Substitutions in a helical minibinder against Clostridioides difficile DpsA

The target is a portion of DpsA, a subunit of dipicolinate synthase from Clostridioides difficile. The site spans a sheet of β-strands and the helices and loops beside it, and the binder is a 78-residue protein with three helices. All structures and changes in binding described here come from computation, and none has been measured in the lab.

Target sequence: MSNQYDITVIGGDLRQVYMVKKLINKGYSVVTYGISNEIINGIVGKSTSLAEALSKSSIILCPIPFTKNQVNIENTDDCLDATIDNLLINLSPNQILFGGNIPTKVCKFCEQHSIQIYDFMKMNDVAILNAVATAEGAIAEAIKRV

Starting binder sequence: MSLVDIFKEMIKKAVKDGDVYALKALIKIMYKRLEELAKNGEDPEELEEVLELYKDVLIDLMELLLRRHKKNDDDDDN

Modelled complex:
């Protein structure tokens, strides 16, 4: 059963730790793997393996950036099992995966296995590129008027 | 109006409108700004404020997408 917690958070750095704290403050229950910090000790569930963490929620929140080497999921705990390949063999069709700059390998696997994936940083969509240009224009105009 | 104030207003509007594209654009812009501020090192107050908003918009976008995912599974009745 994948709903013991609202959100499973995998990896990341100090920025991810503070994001976990915000999630807790908003009322989400969170289990973590690959990030340990005294700031979140006692307010999150902790897992001892990637597989265990992925079994505890249908919502999986991975880091931004997802990886720097196309092999390891970014993490500060030096978790040897926090790899993309290990992630893929432990995902299931009822799960939703979030992350930033998600590797093509992960995207293809999720499409093939009916796993919903959302990338916070993907900019290949023409509509998104137009929205970036519009936002930058609005910011420039507001700064200019000051 | 500071850059941070501009970001706050743009986030508020994008959330109200359910504008996924605007939220993603803001995430991209703030990520770039955070990298600049970290390299610069001269404005730790702005770095902290932009980082806070960046985390807020990430959570806002996640929540919006989750609501849309559930709605698509049930029905697009709007």
């Amino acid at each position: 059963m994948s709903n013991q917690y609202d959100i499973t958070v995998i990896g990341g750095d100090l920025r991810q730790v503070y994001m976990v704290k915000k999630l807790i403050n908003k009322g989400y229950s969170v289990v973590t793997y690959g990030i340990s910090n005294e700031i979140i000790n006692g307010i999150v569930g902790k897992s001892t393996s990637l597989a265990e963490a992925l079994s505890k929620s249908s919502i999986i929140l991975c880091p931004i950036p997802f990886t720097k080497n196309q092999v390891n999921i970014e993490n500060t705990d030096d978790c040897l099992d926090a790899t993309i390949d290990n992630l893929l063999i432990n995902l299931s069709p009822n799960q939703i995966l979030f992350g930033g700059n998600i590797p093509t390998k992960v995207c293809k696997f999720c499409e093939q296995h009916s796993i919903q994936i959302y990338d916070f940083m993907k900019m290949n969509d023409v509509a998104i590129l137009n929205a970036v240009a519009t936002a930058e224009g609005a910011i420039a105009e507001a700064i200019k008027r000051v | 109006m500071s850059l941070v104030d501009i970001f706050k207003e743009m986030i508020k509007k994008a959330v109200k409108d359910g504008d996924v594209y605007a939220l993603k654009a803001l995430i991209k812009i703030m990520y770039k700004r955070l990298e600049e501020l970290a390299k610069n090192g001269e404005d730790p107050e702005e770095l902290e404020e932009v980082l806070e908003l960046y985390k807020d918009v990430l959570i806002d976008l996640m929540e919006l997408l989750l609501r849309r995912h559930k709605k698509n599974d049930d029905d697009d009745d709007n």

Every substitution is in the binder. Each variant is built from, and compared with, the parent sequence, meaning the best design up to that point.

1. Met62→Asp is predicted to diminish binding sharply. In the parent, this helix 3 methionine rests against target Ile7, Phe98 and Phe120, whereas the variant has no reliable bound position. A short, charged side chain probably cannot pay the cost of shedding water in such hydrophobic surroundings. The parent is retained.

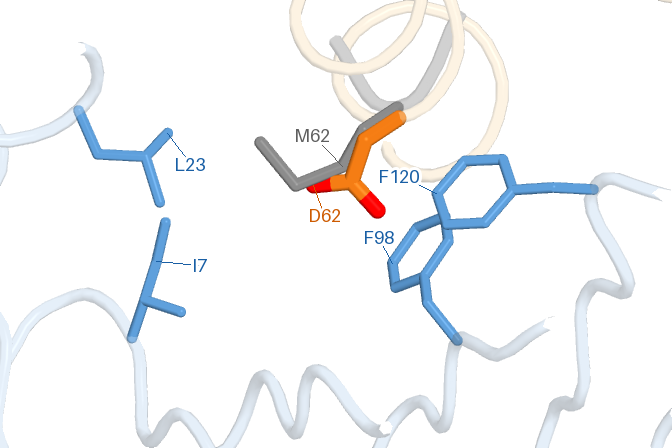
Met62→Asp, overlaid on the parent pose near target Ile7, Leu23, Phe98 and Phe120, with the old side chain gray, the new one orange and target residues blue. Each close-up shows one of several predicted models, with close polar atoms joined by dashes; the text goes by what most predictions agree on, which may be fewer bonds.

2. With Ile59→Glu and Met62→Val together, predicted affinity falls steeply. Binder Ile59 normally lies along a target helix, touching Met19, Lys22, Leu23 and Lys26, but this variant also cannot be placed with confidence. Glutamate may disrupt that packing despite the nearby lysines, or valine may be too short to replace methionine. The effects cannot be separated, and neither substitution is kept.

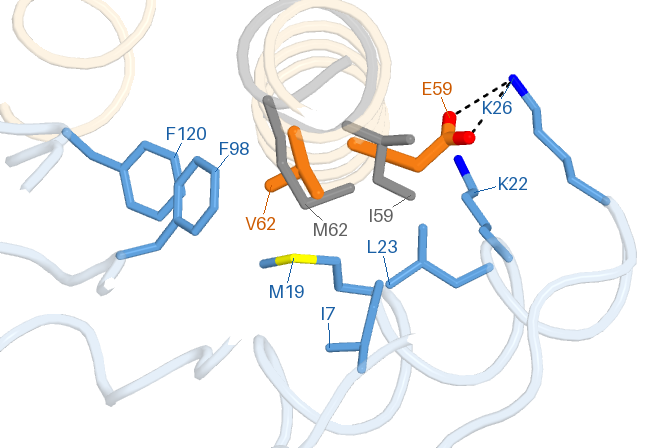
Ile59→Glu and Met62→Val, with target Ile7, Met19, Lys22, Leu23, Lys26, Phe98 and Phe120.

3. Leu66→Val lowers predicted affinity. Leucine, late in helix 3, covers Ile59, Ile96 and Phe98 on the target sheet, while valine no longer reaches Ile96. Both are hydrophobic, so length seems to matter here, though valine's poorer fit to a helix may also contribute. Leucine stays.

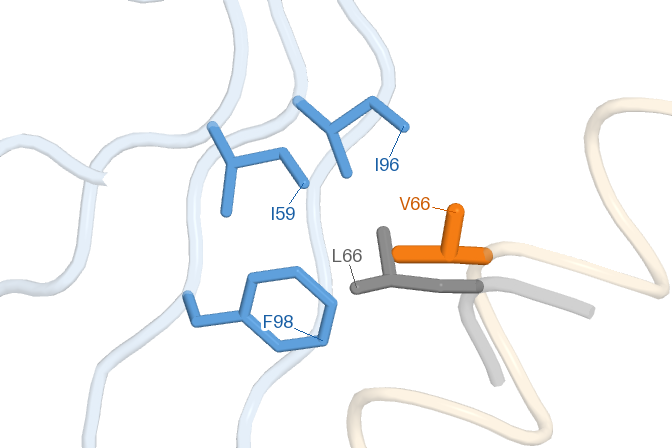
Leu66→Val beside target Ile59, Ile96 and Phe98.

4. Tyr21→Phe with Tyr54→Phe leaves predicted binding about the same. In helix 2, position 21 extends its contact from target Ala127 to include Ile128 and Ala131. In helix 3, position 54 loses its faint contact with target Ile64. Neither hydroxyl appears essential, and the parent stands.

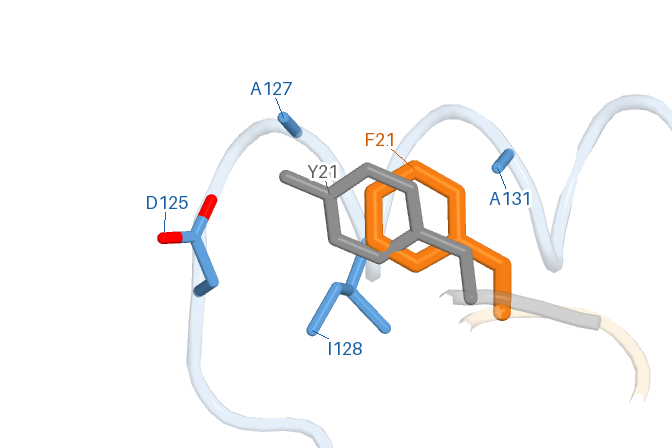
Tyr21→Phe near target Asp125, Ala127, Ile128 and Ala131.

5. Asp56→Glu has no appreciable effect on predicted affinity. The helix 3 aspartate forms a salt bridge with target Lys22, which the longer glutamate only grazes. This bridge may be dispensable because binder Glu52 can pair with the same lysine. Aspartate remains.

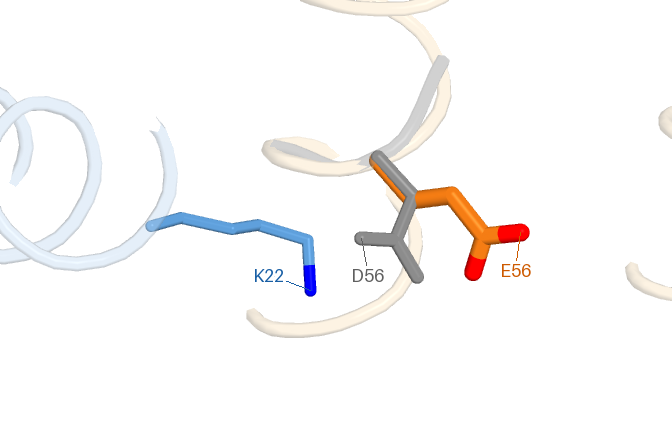
Asp56→Glu next to target Lys22.

6. Predicted binding also holds level with Glu52→Asp. The shorter acid preserves the salt bridge to target Lys22, whose flexible side chain can presumably adjust to either length. The parent is unchanged.

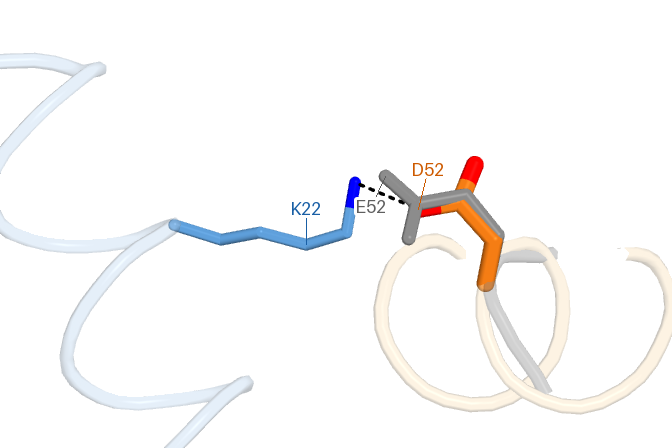
Glu52→Asp next to target Lys22.

7. Lys28→Ile with Tyr54→Trp is predicted to boost binding. The helix 2 lysine only brushes target Met121 and Met123, while isoleucine packs against both. Likewise, tryptophan turns the tyrosine's marginal contact with target Ile64 into a steady one, although binder Met62 loses touch with target Phe120. Better nonpolar coverage of the target loops is a plausible cause, but neither substitution can be credited alone. This variant becomes the parent sequence.

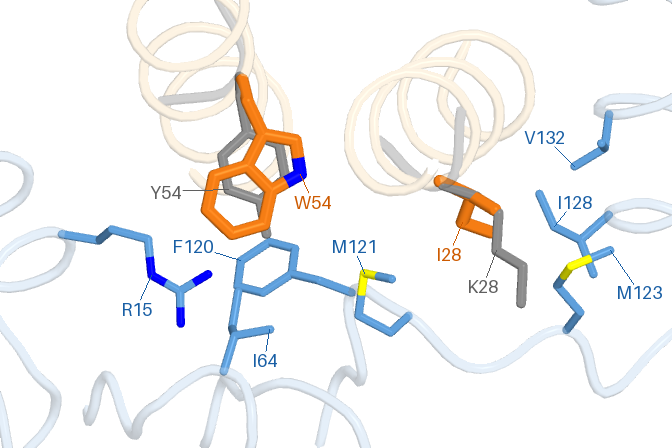
Lys28→Ile and Tyr54→Trp, with target Arg15, Ile64, Phe120, Met121, Met123, Ile128 and Val132.

8. Combining Lys24→Ser and Glu52→Trp makes predicted affinity fall sharply. In helix 2, Lys24 hydrogen-bonds to the backbone of target Asp119 and Lys122 and lies against Tyr118 and Ile128. Serine instead bonds to the backbone of target Phe120 and touches Met123. Trp52 leans on target Lys22 but cannot form a salt bridge. Either lost polar interaction could matter, and both substitutions are dropped.

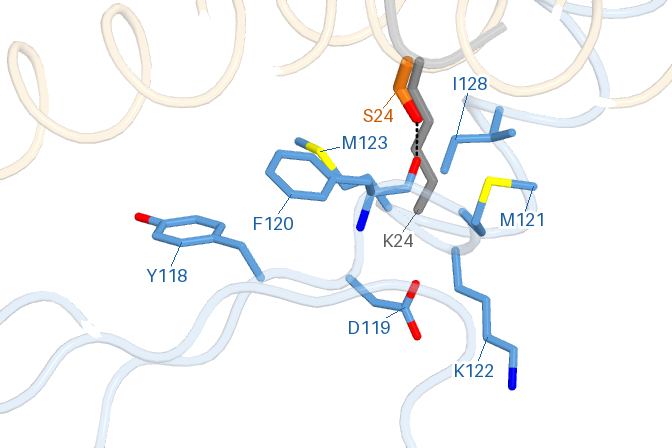
Lys24→Ser beside target residues Tyr118 to Met123 and Ile128.

9. Tyr31→Leu is predicted to diminish binding. Both side chains contact target Met121 from helix 2, so the contacts do not explain the decline. An aromatic ring may simply suit the methionine sulfur better than leucine does. Tyrosine is kept.

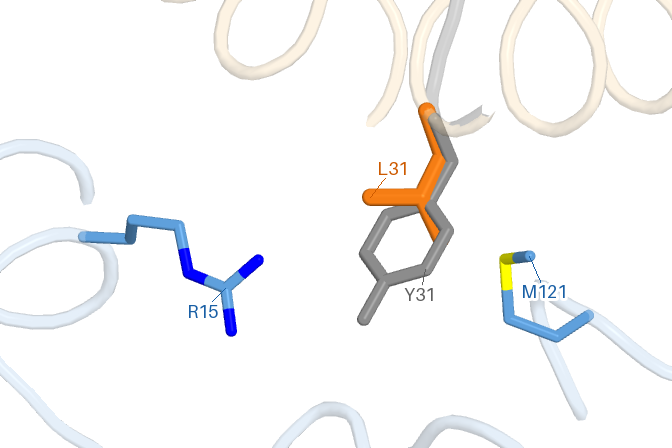
Tyr31→Leu near target Arg15 and Met121.

10. Leu61→Arg brings a large drop in predicted affinity. Leucine, midway along helix 3, sits against target Tyr118 and Phe120, and arginine keeps only Phe120. Placing a charge against this aromatic patch is probably costly, and a new hydrogen bond from binder His69 to target Gln116 does not compensate. The variant is set aside.

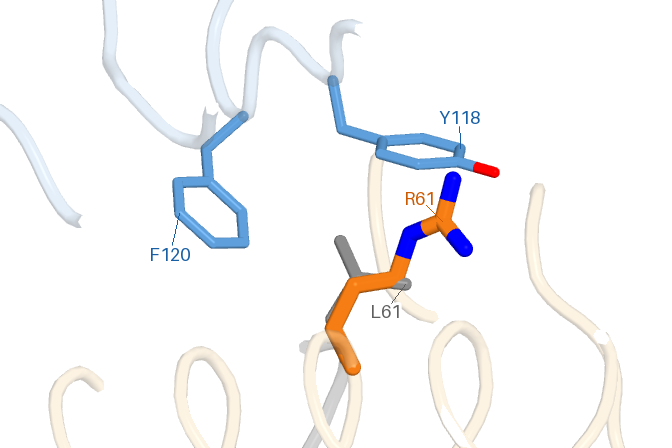
Leu61→Arg beside target Tyr118 and Phe120.

11. Leu65→Arg with His69→Tyr makes little difference to predicted binding. Arginine preserves leucine's contacts with target Phe98 and Tyr118, adds Ile96 and hydrogen-bonds to Gln116. Tyrosine, like histidine, touches target Ile96 and Gln116, and it adds hydrogen bonds to Ser58 and the Asn94 backbone. Arginine may be tolerated near this end of helix 3 because its tip finds a polar partner. The extra bonds bring no net gain, so the parent stays.

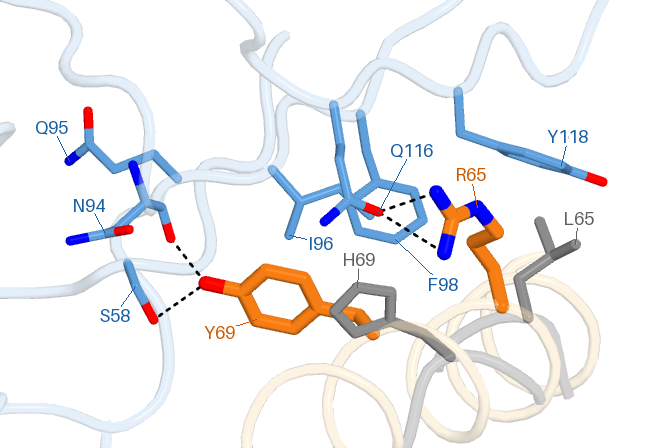
Leu65→Arg and His69→Tyr, with target Ser58, Asn94, Gln95, Ile96, Phe98, Gln116 and Tyr118.

12. Met62→Trp with Leu65→Phe is predicted to diminish binding greatly. In the current parent, Met62 holds against target Phe98, and tryptophan spreads further to Ile7, Leu23, Tyr28, Ile59 and Phe120. Phe65 meets target Phe98 and Tyr118 just as leucine does. The wider contact does not explain the loss, though two bulky rings on neighboring turns might keep the helix from seating well. Neither is adopted.

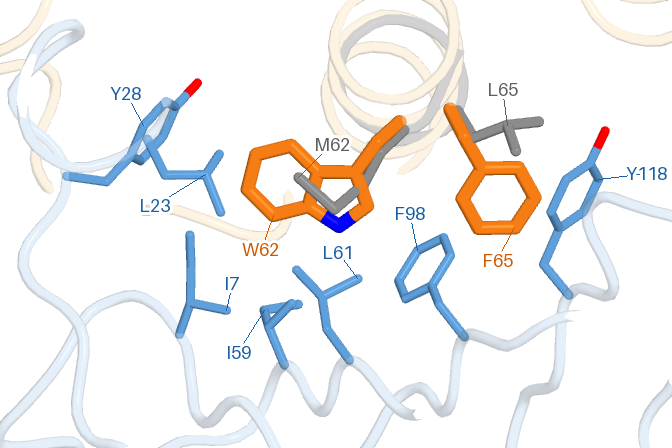
Met62→Trp and Leu65→Phe among target Ile7, Leu23, Tyr28, Ile59, Leu61, Phe98 and Tyr118.

13. Glu52→Ser leaves predicted affinity essentially unchanged. A hydrogen bond to target Lys22 replaces the salt bridge, so a negative charge seems unnecessary here. This hints that the loss in variant 8 comes from serine at 24 or the bulk of tryptophan at 52. Glutamate is retained.

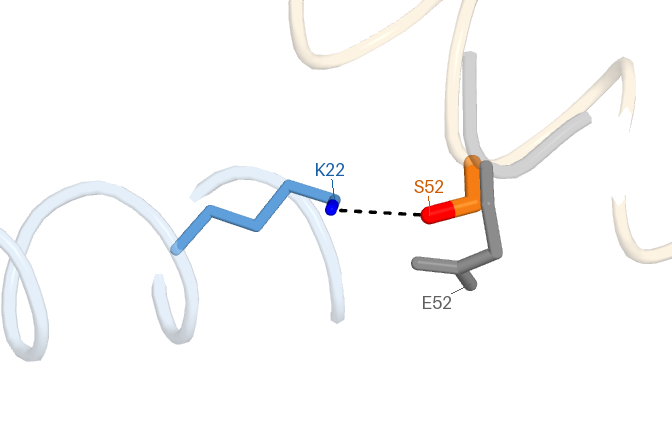
Glu52→Ser next to target Lys22.

14. Predicted affinity falls a long way with Val20→Trp and Ile29→Phe, both in helix 2. Position 20 has no lasting target contact in either form. Ile29 lies against target Val132, Ala135, Glu136 and Ile139, whereas phenylalanine touches Ile139 and Ile143, and binder Ile6 loses those same two partners. The ring may displace helix 1, although Trp20 could also disturb the binder's fold. The parent stands.

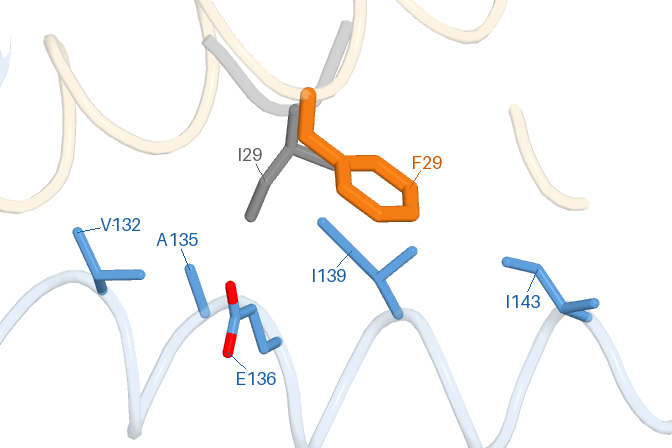
Ile29→Phe near target Val132, Ala135, Glu136, Ile139 and Ile143.

15. Ala25→Trp with Ile27→Met, also in helix 2, is predicted to diminish binding severely. Alanine fits against target Ala131 and Val132, while tryptophan shifts to Val132 and Glu136. Met27 firms up a weak contact with target Phe120, but binder Met10 loses target Ala135 and Ile139. Tryptophan may wedge the surfaces apart, though it is not tested alone. Both substitutions are discarded.

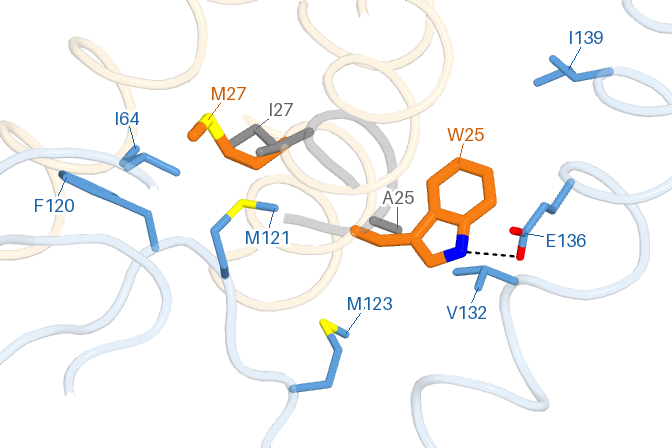
Ala25→Trp and Ile27→Met, with target Ile64, Phe120, Met121, Met123, Val132, Glu136 and Ile139.

16. Met10→Gly with Lys70→Tyr leaves predicted binding roughly level. Glycine gives up the methionine's packing from helix 1 onto target Ala135 and Ile139, and only skims Ala138 and Ile139. Tyrosine reaches target Ile96, where lysine has no stable contact. Either the effects cancel or both are minor. The parent is unchanged.

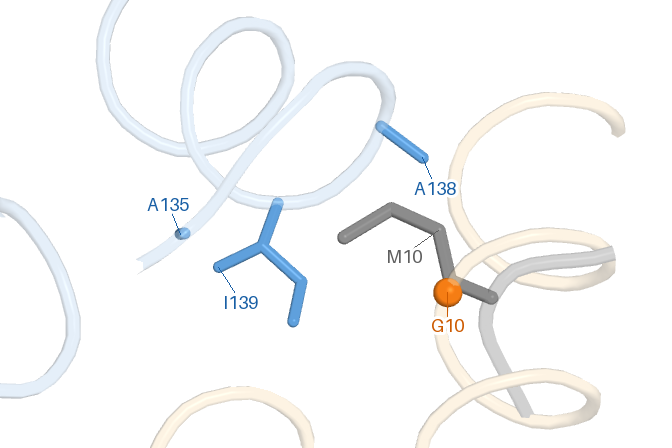
Met10→Gly near target Ala135, Ala138 and Ile139.

17. With Lys55→Asn, predicted affinity rises. The helix 3 lysine lies against target Tyr18, Met19 and Lys22. Asparagine keeps the latter two and hydrogen-bonds to the backbone of target Arg15. That bond, and the removal of a positive charge near target Arg15 and Lys22, may account for the gain. The pose also shifts, with binder Met62 reaching target Ile7 and binder Ile6 leaving target Ile139, Ala142 and Ile143. This variant becomes the parent sequence.

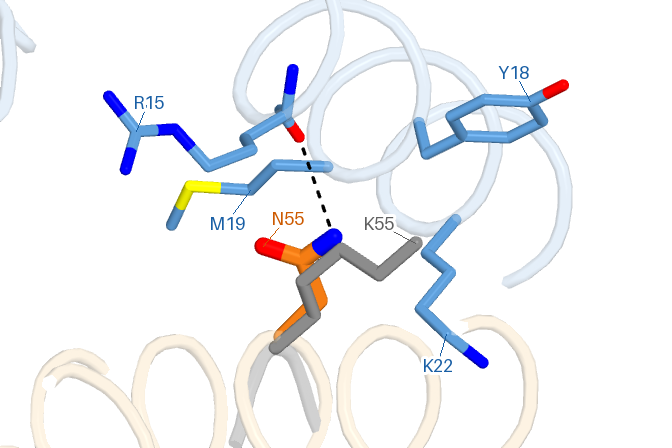
Lys55→Asn with target Arg15, Tyr18, Met19 and Lys22.

18. Lys24→Leu with His69→Tyr is predicted to diminish binding. Leucine packs against target Phe120, Met123 and Ile128 but cannot make the lysine's hydrogen bonds to the backbone of Asp119 and Lys122. Tyr69 keeps histidine's contacts with target Ile96 and Gln116. Since tyrosine is tolerated in variant 11, position 24 is the likelier cause. Neither substitution is kept.

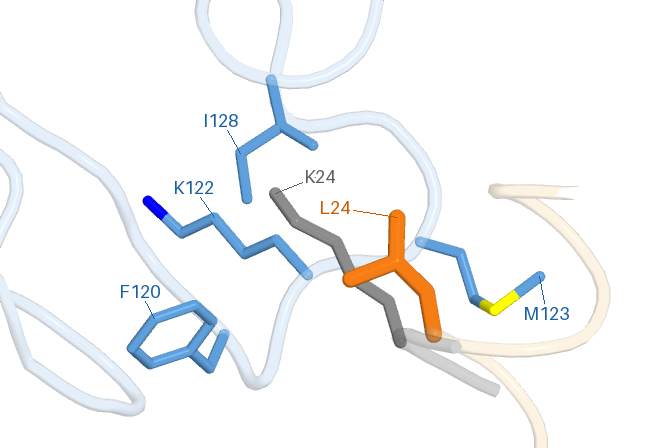
Lys24→Leu, with the parent overlaid on the variant's pose, near target Phe120, Lys122, Met123 and Ile128.

19. Pairing Lys24→Leu with Ile29→Ala also lowers predicted affinity. Leucine touches target Met123 and Ile128, again without the backbone bonds, and position 29 now has no persistent target contact as either residue. The pose moves, and binder Met62 loses target Ile7 and Phe120. Every variant lacking Lys24 fares worse, which suggests its hydrogen bonds matter, although it is never replaced alone. The parent is retained.

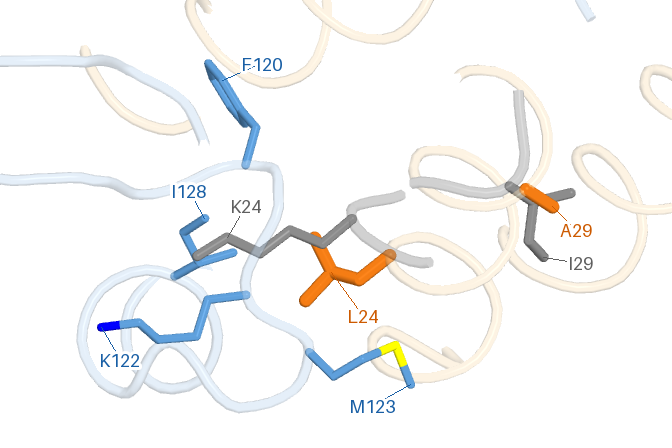
Lys24→Leu and Ile29→Ala, with the parent overlaid on the variant's pose, near target Phe120, Lys122, Met123 and Ile128.

The best design is variant 17, which carries Lys28→Ile, Tyr54→Trp and Lys55→Asn. Its interface is modelled with confidence, and its predicted binding is far better than that of the starting design.

Final binder sequence: MSLVDIFKEMIKKAVKDGDVYALKALIIIMYKRLEELAKNGEDPEELEEVLELWNDVLIDLMELLLRRHKKNDDDDDN

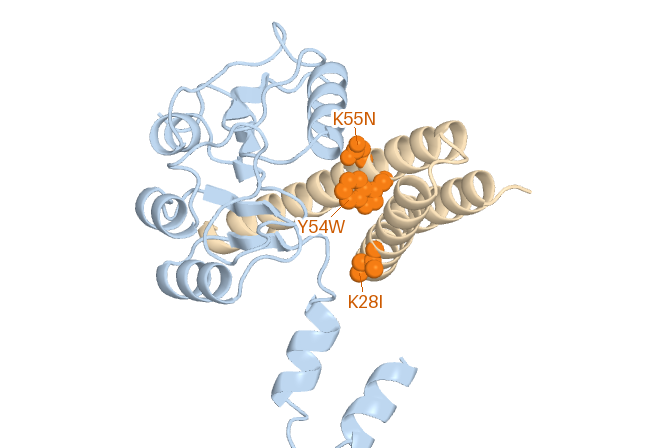
The final complex, with the target pale blue, the binder pale orange and the side chains that differ from the start shown as orange spheres.

The predictions favor a hydrophobic face of moderately sized side chains on binder helix 3. Leu58 and Ile59 meet the target helix around Met19, while Leu61, Met62, Leu65 and Leu66 cover the sheet and adjoining loop around target Phe98 and Phe120. Aspartate at 62, arginine at 61, a shorter side chain at 66 and paired aromatics at 62 and 65 are all disfavored.

At the target loops, the predictions favor binder Lys24 for backbone hydrogen bonds, Tyr31 against target Met121, and the nonpolar pair Ile28 and Trp54 against target Met121, Met123 and Ile64. Near target Arg15 and Lys22, they prefer a neutral asparagine to lysine at binder position 55, while the individual salt bridges from positions 52 and 56 appear negotiable. Bulky aromatics at binder positions 20, 25 and 29 are best avoided, though the evidence comes only from paired substitutions. Throughout, the modelled gains seem to depend more on well-matched size and polarity than on simply adding contacts.